# Minibinder design against a Deinococcus DinB-like protein

The starting design was a helical minibinder of 86 residues, set against a DinB-like domain-containing protein from Deinococcus. All structures and binding effects here were computed, and no binder was made or tested.

Target sequence (possibly one domain of the protein): MPHLLHFTPAPARTPEVGVLLSVLHEARARTLAHLAERPPDLDRQPAVGHSAGTLLYHVAAIELDWLYAEVRQEPFPDAVQEWFPHDVRDAAGHLSVVTGEPLERHLARLAWVRARLDDTFRDMTLPEFRRARRLEAYDVTPEWVLMHLSLHETHHAGQLALLP

Starting binder: SEEEVREVLMKLIEKAEEVVEPSEEPFREVLEKMKEIVESGELNIDALFKLLSELKKKLRGNNHELSRIIRMMYRVLVEAAGRDDD

A model of the two together, with the target as the first chain:
């Protein structure tokens, strides 16, 4: 029996938003499937690269940052202080090392950010989805941000897959 | 390019100077040091990261616009340094 390769766009007011959201949701589903199949030693620092805990925290932190800094252009909610006690990068500009947290905490952090992202995009109109936010360093659309976050998670999921 | 990075960083520093509150003089001192590095003949990325970390530590208040500018500076420096993308 042949397999049908297809996807169902995520629920959204705007069909174009739903398509890009489904790509981002698929990237997350693949990340989660990998973690379930091969649970990592979260704190183990590899000889080259980043530990799994560092990578998972980073994926969540970057999604949060793009969502609030570019798409929403709003201050972080107070809860962010509890979810993100580490800076995104250290004083040398490297990914902040994150240790001592169980997988369940990492998954909850990812889900907490994703819930805010899904809420933001669910009712977004097409004009708003494609309206450039004009920032000091560049202009960026929410449409581009969804594409970027999908690529960003997939890149780090590749790094996760290489961990012993 | 390095010249483009200098131009963007200078815009960000100048914007930060506009939104810093009068009572935040130590924050202005760090911004001035950053401006000196950006204007120098060698763009010292490592020194800029250290100063940016200092700004981040001083940002303990409710100046959300300044917080946003600092995060943008990080993104620009990360790209300039060729580190993992944000």
């Amino acid at each position: 029996m042949p397999h049908l390769l297809h996807f169902t766009p995520a629920p959204a007011r705007t069909p174009e938003v739903g398509v890009l959201l489904s790509v981002l949701h698929e990237a997350r589903a693949r990340t989660l499937a990998h973690l379930a199949e091969r649970p990592p030693d979260l704190d183990r620092q590899p000889a080259v690269g980043h530990s799994a805990g560092t990578l998972l925290y980073h994926v969540a932190a970057i999604e949060l940052d793009w969502l609030y800094a570019e798409v929403r252009q709003e201050p972080f909610p107070d809860a962010v202080q509890e979810w993100f006690p580490h800076d995104v990068r250290d004083a040398a500009g490297h990914l902040s090392v994150v240790t001592g947290e169980p997988l369940e905490r990492h998954l909850a952090r990812l889900a907490w950010v994703r819930a805010r992202l899904d809420d933001t995009f669910r009712d977004m109109t097409l004009p708003e989805f494609r309206r450039a936010r004009r920032l000091e360093a560049y202009d960026v659309t929410p449409e581009w941000v969804l594409m970027h976050l999908s690529l960003h998670e997939t890149h780090h999921a590749g790094q996760l897959a290489l961990l012993p | 390019s390095e010249e483009e990075v200098r131009e963007v960083l200078m815009k960000l520093i100048e914007k930060a100077e506009e939104v810093v509150e009068p009572s935040e003089e130590p924050f202005r001192e760090v911004l001035e040091k950053m401006k000196e590095i950006v204007e120098s003949g060698e763009l010292n990325i490592d020194a800029l990261f250290k100063l940016l970390s200092e700004l981040k530590k001083k940002l303990r208040g409710n100046n959300h616009e300044l917080s946003r500018i600092i995060r943008m500076m990080y993104r620009v420096l990360v790209e300039a340094a060729g580190r993992d993308d944000d």

The binder's first helix lay against target Glu136 and Ala137, and its third against the loop from Asp87 to Gly93. The fourth helix crossed target Asp65, Trp66, Glu70 and Tyr138, and the acidic tail reached toward Arg89 and a group of histidines. Each mutation below was made in the binder, and each design was built on and compared with the best design so far.

## 1. Valine 78 to isoleucine and aspartate 85 to asparagine

Val78 rested on target Arg89, and the backbone of Asp85 hydrogen-bonded to target His152. Predicted binding was reduced, and the pair was dropped. Ile78 kept the Arg89 contact, but Asn85 only grazed the target, and binder Asp84 switched its hydrogen bond from His50 to His155. The tail may have been unsettled, though either mutation could be responsible.

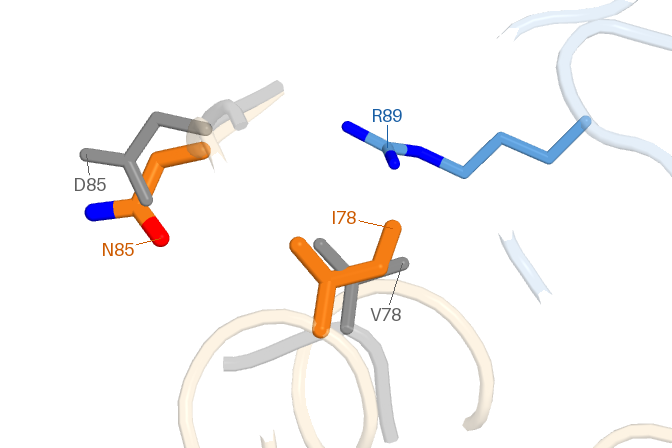
Valine 78 to isoleucine and aspartate 85 to asparagine near Arg89, with old side chains gray, new ones orange and target residues blue. Throughout, dashed lines are the polar contacts of just the one model drawn; the text follows the consensus of the predictions, so the two can differ.

## 2. Histidine 64 to phenylalanine

His64, on the fourth helix, touched target Pro75. The modelled interaction got stronger, making this the best design so far. Phe64 spread across target Gln73, Glu74 and Pro75, probably because a larger, nonpolar ring suits the proline and the carbon atoms of its neighbours.

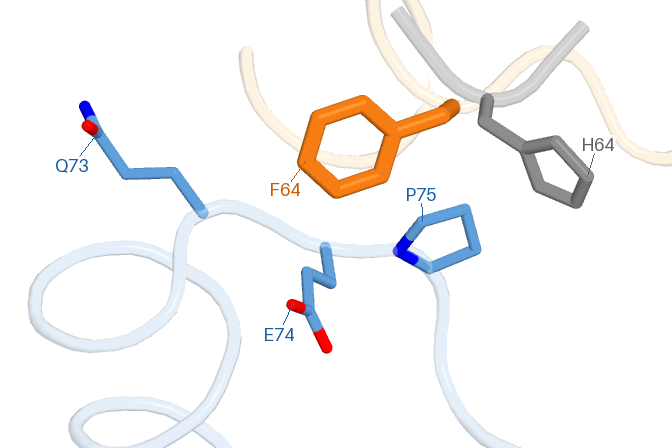
Histidine 64 to phenylalanine beside target Gln73, Glu74 and Pro75.

## 3. Lysine 15 to arginine and arginine 83 to tyrosine

Lys15 hardly reached target Glu136, while Arg83 lay on Gly93 and His94 and hydrogen-bonded to the Ala92 backbone. Predicted binding improved, and both mutations were carried forward. Arg15 formed a salt bridge with Glu136, and Tyr83 kept the old contacts while adding a hydrogen bond to His94. Either gain, or both, could explain the result.

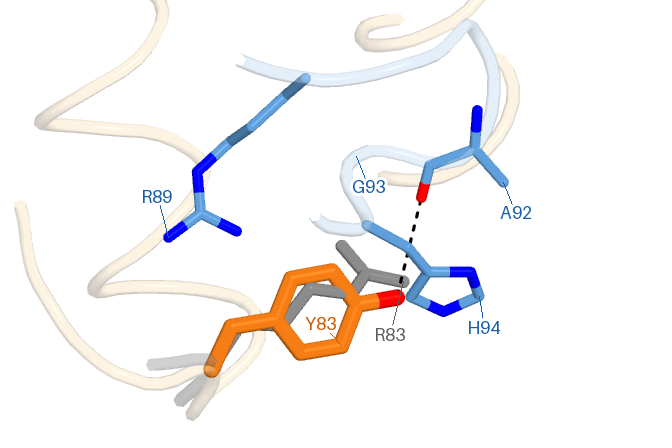
Arginine 83 to tyrosine near target Ala92, Gly93 and His94.

## 4. Leucine 12 to isoleucine

Leu12, on the first helix, leaned on target Glu136. Predicted binding was essentially unchanged, so leucine stayed. Ile12 only brushed Glu136 and Ala137, suggesting that close packing here mattered little.

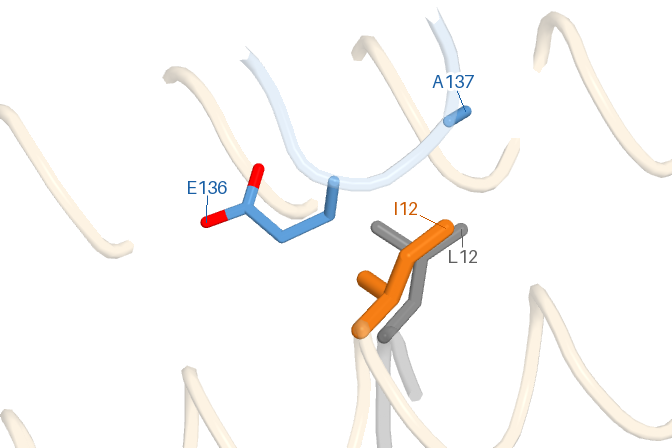
Leucine 12 to isoleucine near target Glu136 and Ala137.

## 5. Arginine 15 to tyrosine and aspartate 84 to tyrosine

Arg15 paired with target Glu136. Asp84 sat against target His155 and His156, hydrogen-bonding to His155, Gln159 and, through its backbone, Arg89. The modelled interaction got much weaker, and neither mutation was kept.

Tyr15 touched Glu136 but could not form a salt bridge. Tyr84 found no stable contact, and binder Tyr83 came away from Ala92, Gly93 and His94, although Asp85 gained bonds. A bulky ring probably displaced the tail, but its share of the loss was not isolated.

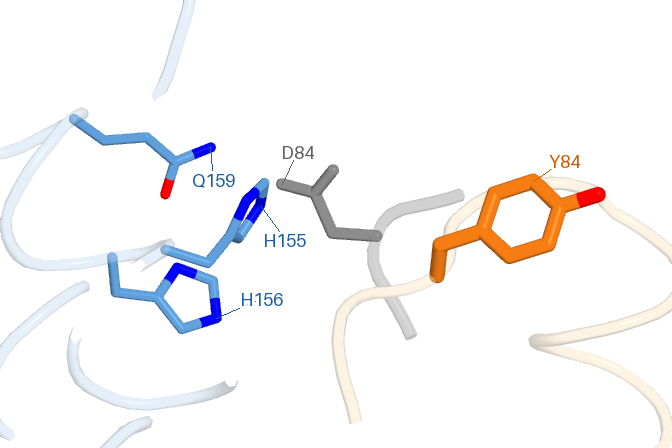
Aspartate 84 to tyrosine near target His155, His156 and Gln159.

## 6. Aspartate 84 to histidine

Asp84, with its bonds to target His155, Gln159 and Arg89, was now mutated alone. Predicted binding fell, and aspartate was retained. Like tyrosine, His84 made no lasting contact, and binder Tyr83 again lost its hold. This polar site seems to prefer a carboxylate, which readily accepts hydrogen bonds, to a ring.

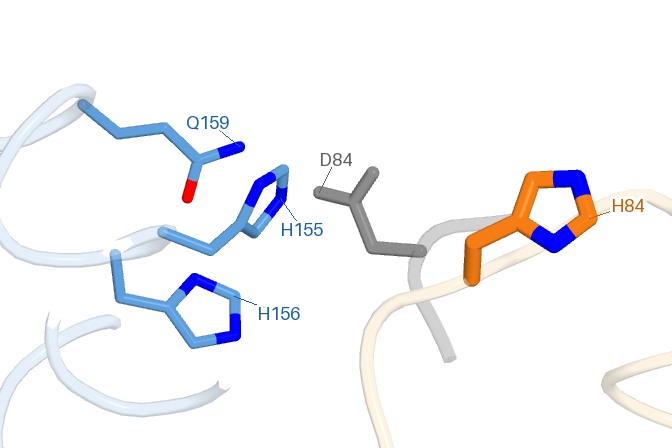
Aspartate 84 to histidine near target His155, His156 and Gln159.

## 7. Phenylalanine 64 to leucine

Phe64 covered target Gln73, Glu74 and Pro75. With leucine the modelled interaction got weaker, so phenylalanine remained. Leu64 reached Glu74 and Pro75 but not Gln73. Since histidine had also done less well, the patch appears to need a side chain that is both broad and nonpolar.

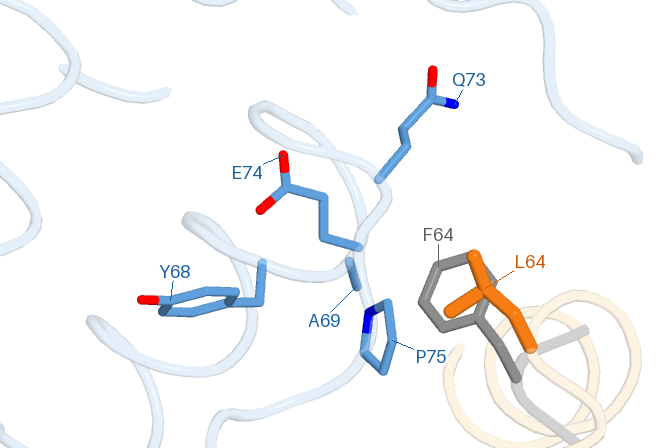
Phenylalanine 64 to leucine beside target Gln73, Glu74 and Pro75.

## 8. Arginine 71 to isoleucine

Arg71, on the fourth helix, lay against target Asp65, by now without its original salt bridge. Predicted binding was improved, and this became the best design so far. Ile71 still touched Asp65, while binder Phe64 gained target Ala69 and binder Tyr74 gained Arg89. A compact side chain may have let the helix settle better than a long, unpaired charge did.

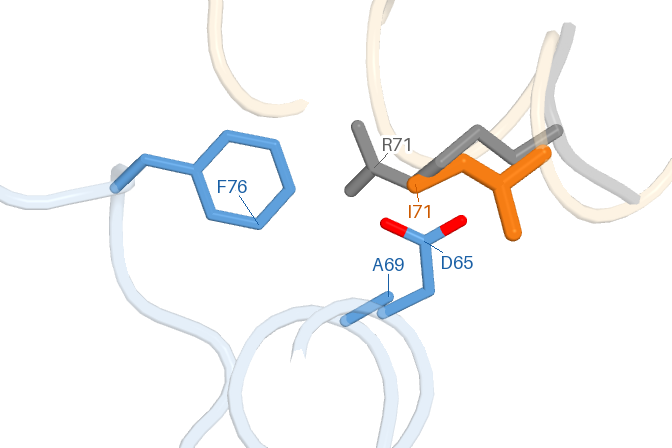
Arginine 71 to isoleucine near target Asp65, Ala69 and Phe76.

## 9. Methionine 72 to glutamine and aspartate 85 to proline

Met72 lay along target Leu135 to Tyr138, and Asp85 only skimmed Arg89, His152 and His156. The modelled interaction stayed about as strong, and the pair was not adopted. Gln72 covered much the same stretch and hydrogen-bonded to Glu136 and Ala137, while Pro85 remained peripheral. The new bonds may merely have repaid the cost of removing water from a polar group.

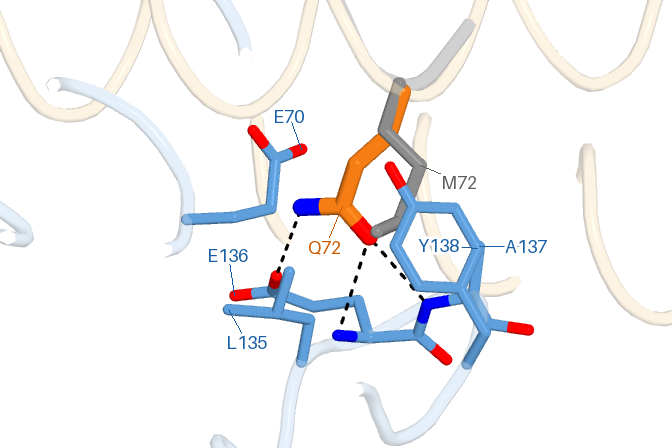
Methionine 72 to glutamine along target Leu135, Glu136, Ala137 and Tyr138.

## 10. Tyrosine 74 to glutamate

Tyr74 rested against target Arg89. The mutation made no real difference to predicted binding and was set aside. Glu74 touched Arg89 without forming a salt bridge, so opposite charges nearby were apparently not enough.

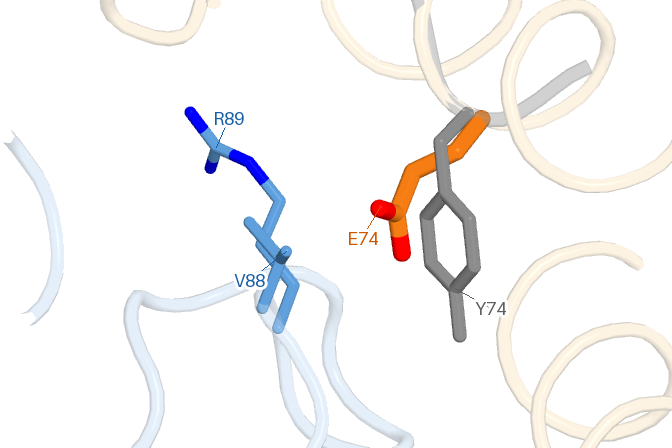
Tyrosine 74 to glutamate near target Val88 and Arg89.

## 11. Serine 53 to aspartate

Ser53, on the third helix, contacted target Ala91. Predicted binding held level, and serine was kept. Asp53 still touched Ala91 but brought a negative charge close to target Asp87, which lost its salt bridge with binder Lys56. Any repulsion was seemingly small.

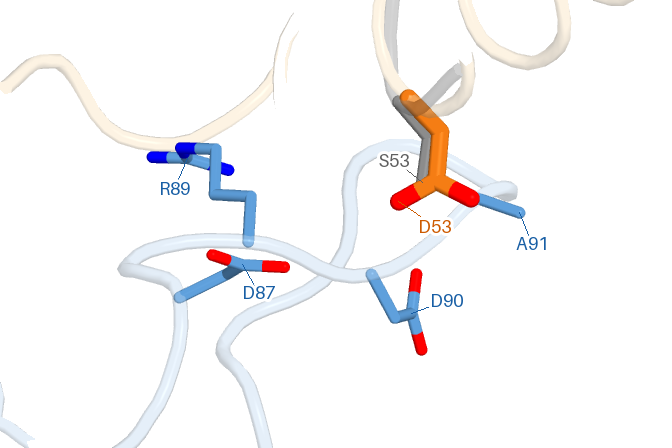
Serine 53 to aspartate near target Asp87 and Ala91.

## 12. Phenylalanine 49 to tryptophan and lysine 50 to arginine

Phe49 sat on target Ala92 and Gly93, and Lys50 shared a backbone hydrogen bond with Ala91. There was no clear change in the modelled interaction, so neither mutation went forward. Trp49 also reached Arg89, but Arg50 lost the backbone bond and binder Arg15 lost its salt bridge. Gains and losses may have cancelled.

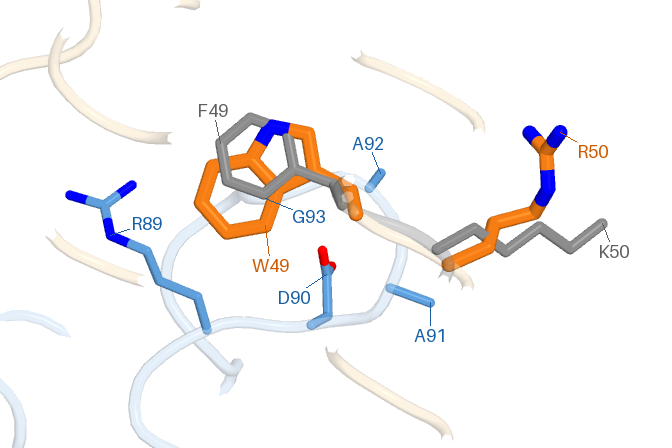
Phenylalanine 49 to tryptophan and lysine 50 to arginine beside target Arg89 to Gly93.

## 13. Aspartate 46 to asparagine

Asp46 made only glancing contact with target Ala91. Predicted binding was unchanged, and aspartate stayed. Asn46 was just as marginal, so the charge probably had little to act on.

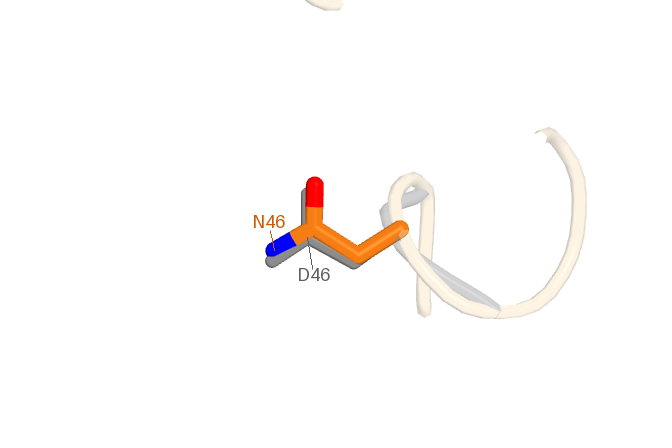
Aspartate 46 to asparagine, with no target residue close enough to be drawn.

## 14. Arginine 75 to tyrosine

Arg75 lay on target Trp66, formed a salt bridge with Glu70 and hydrogen-bonded to Tyr138. The modelled interaction weakened, and the mutation was discarded. Tyr75 touched both aromatic residues but made neither polar bond. Arginine likely fits because it offers a flat face, a positive charge and hydrogen-bond donors together.

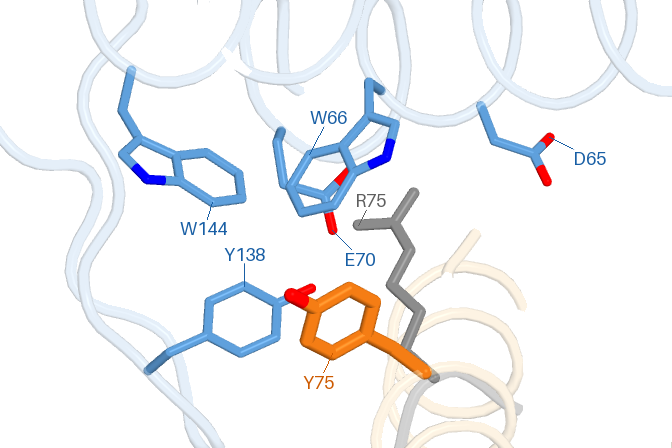
Arginine 75 to tyrosine among target Trp66, Glu70 and Tyr138.

## 15. Valine 8 to proline

Val8, on the first helix, touched target Ala137. Predicted binding remained about the same, and valine was retained. Pro8 kept that contact. Proline often disrupts helices, but the model showed no clear cost at the interface.

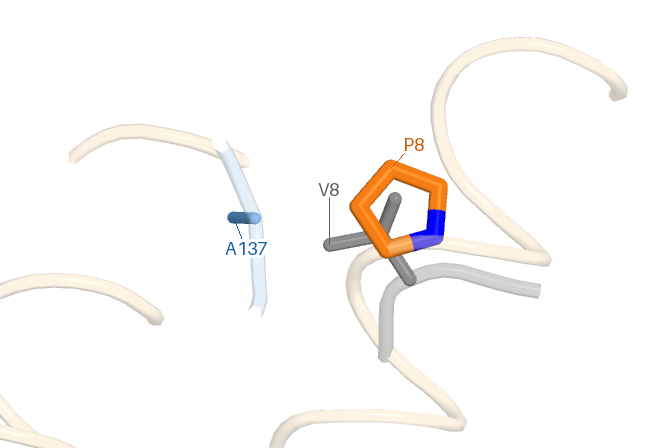
Valine 8 to proline beside target Ala137.

## 16. Aspartate 84 to glutamate

Asp84 hydrogen-bonded to target His155 and Gln159, and through its backbone to Arg89. The modelled interaction was neither stronger nor weaker, so aspartate stayed. Glu84 preserved these bonds, as tyrosine and histidine had not, suggesting that the carboxylate mattered more than its exact reach.

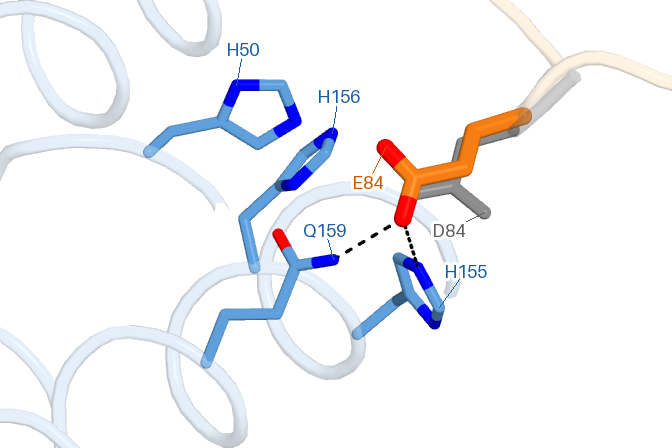
Aspartate 84 to glutamate near target His155 and Gln159.

## 17. Lysine 56 to phenylalanine and aspartate 86 to asparagine

Lys56 formed a salt bridge with target Asp87. Asp86 formed one with Arg89, touched Ile62 and made backbone hydrogen bonds to Trp66 and His148. Predicted binding showed little change, and the pair was left out. Phe56 moved onto Val88, while Asn86 kept only the Trp66 bond. The contacts do not readily explain why these losses cost so little.

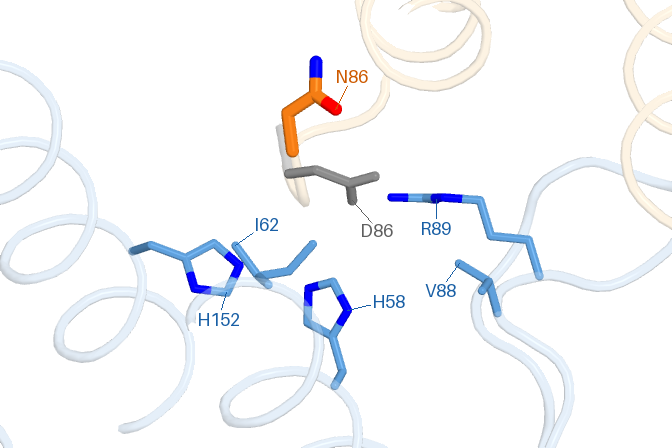
Aspartate 86 to asparagine near target Ile62 and Arg89.

## The final design

Design 8 was the best overall, carrying Arg15, Phe64, Ile71 and Tyr83. Its predicted binding was much improved over the start, and its interface was modelled with confidence.

Final binder: SEEEVREVLMKLIERAEEVVEPSEEPFREVLEKMKEIVESGELNIDALFKLLSELKKKLRGNNFELSRIIIMMYRVLVEAAGYDDD

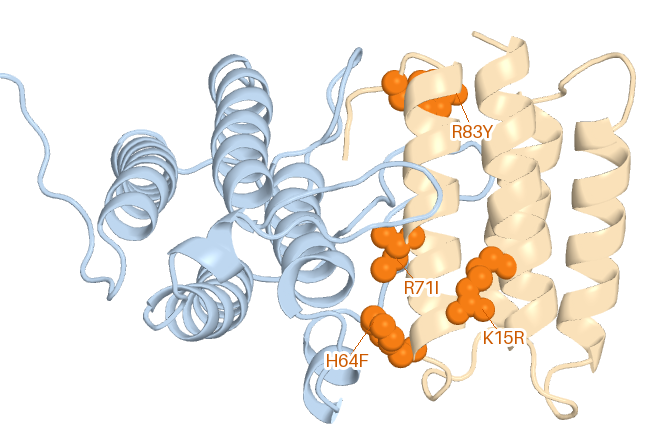
The final complex, with the target pale blue, the binder pale orange and side chains that differ from the start as orange spheres.

## What this target wants from a binder

The predictions favored a broad nonpolar ring at binder position 64, over target Gln73 to Pro75, and compact isoleucine over arginine at 71. They favored arginine at 75, meeting target Trp66, Glu70 and Tyr138, and either aspartate or glutamate at 84, facing target His155 and Gln159. Binder Arg15 beside target Glu136 and binder Tyr83 beside His94 were favored as a pair, with their separate contributions unknown.

The single mutations to binder positions 8, 12, 46, 53 and 74 barely moved predicted binding, and neither did removing the salt bridges at 56 and 86 together. The predictions argued chiefly against tyrosine or histidine at 84, replacing Arg75 with an uncharged ring, and shrinking the side chain at 64.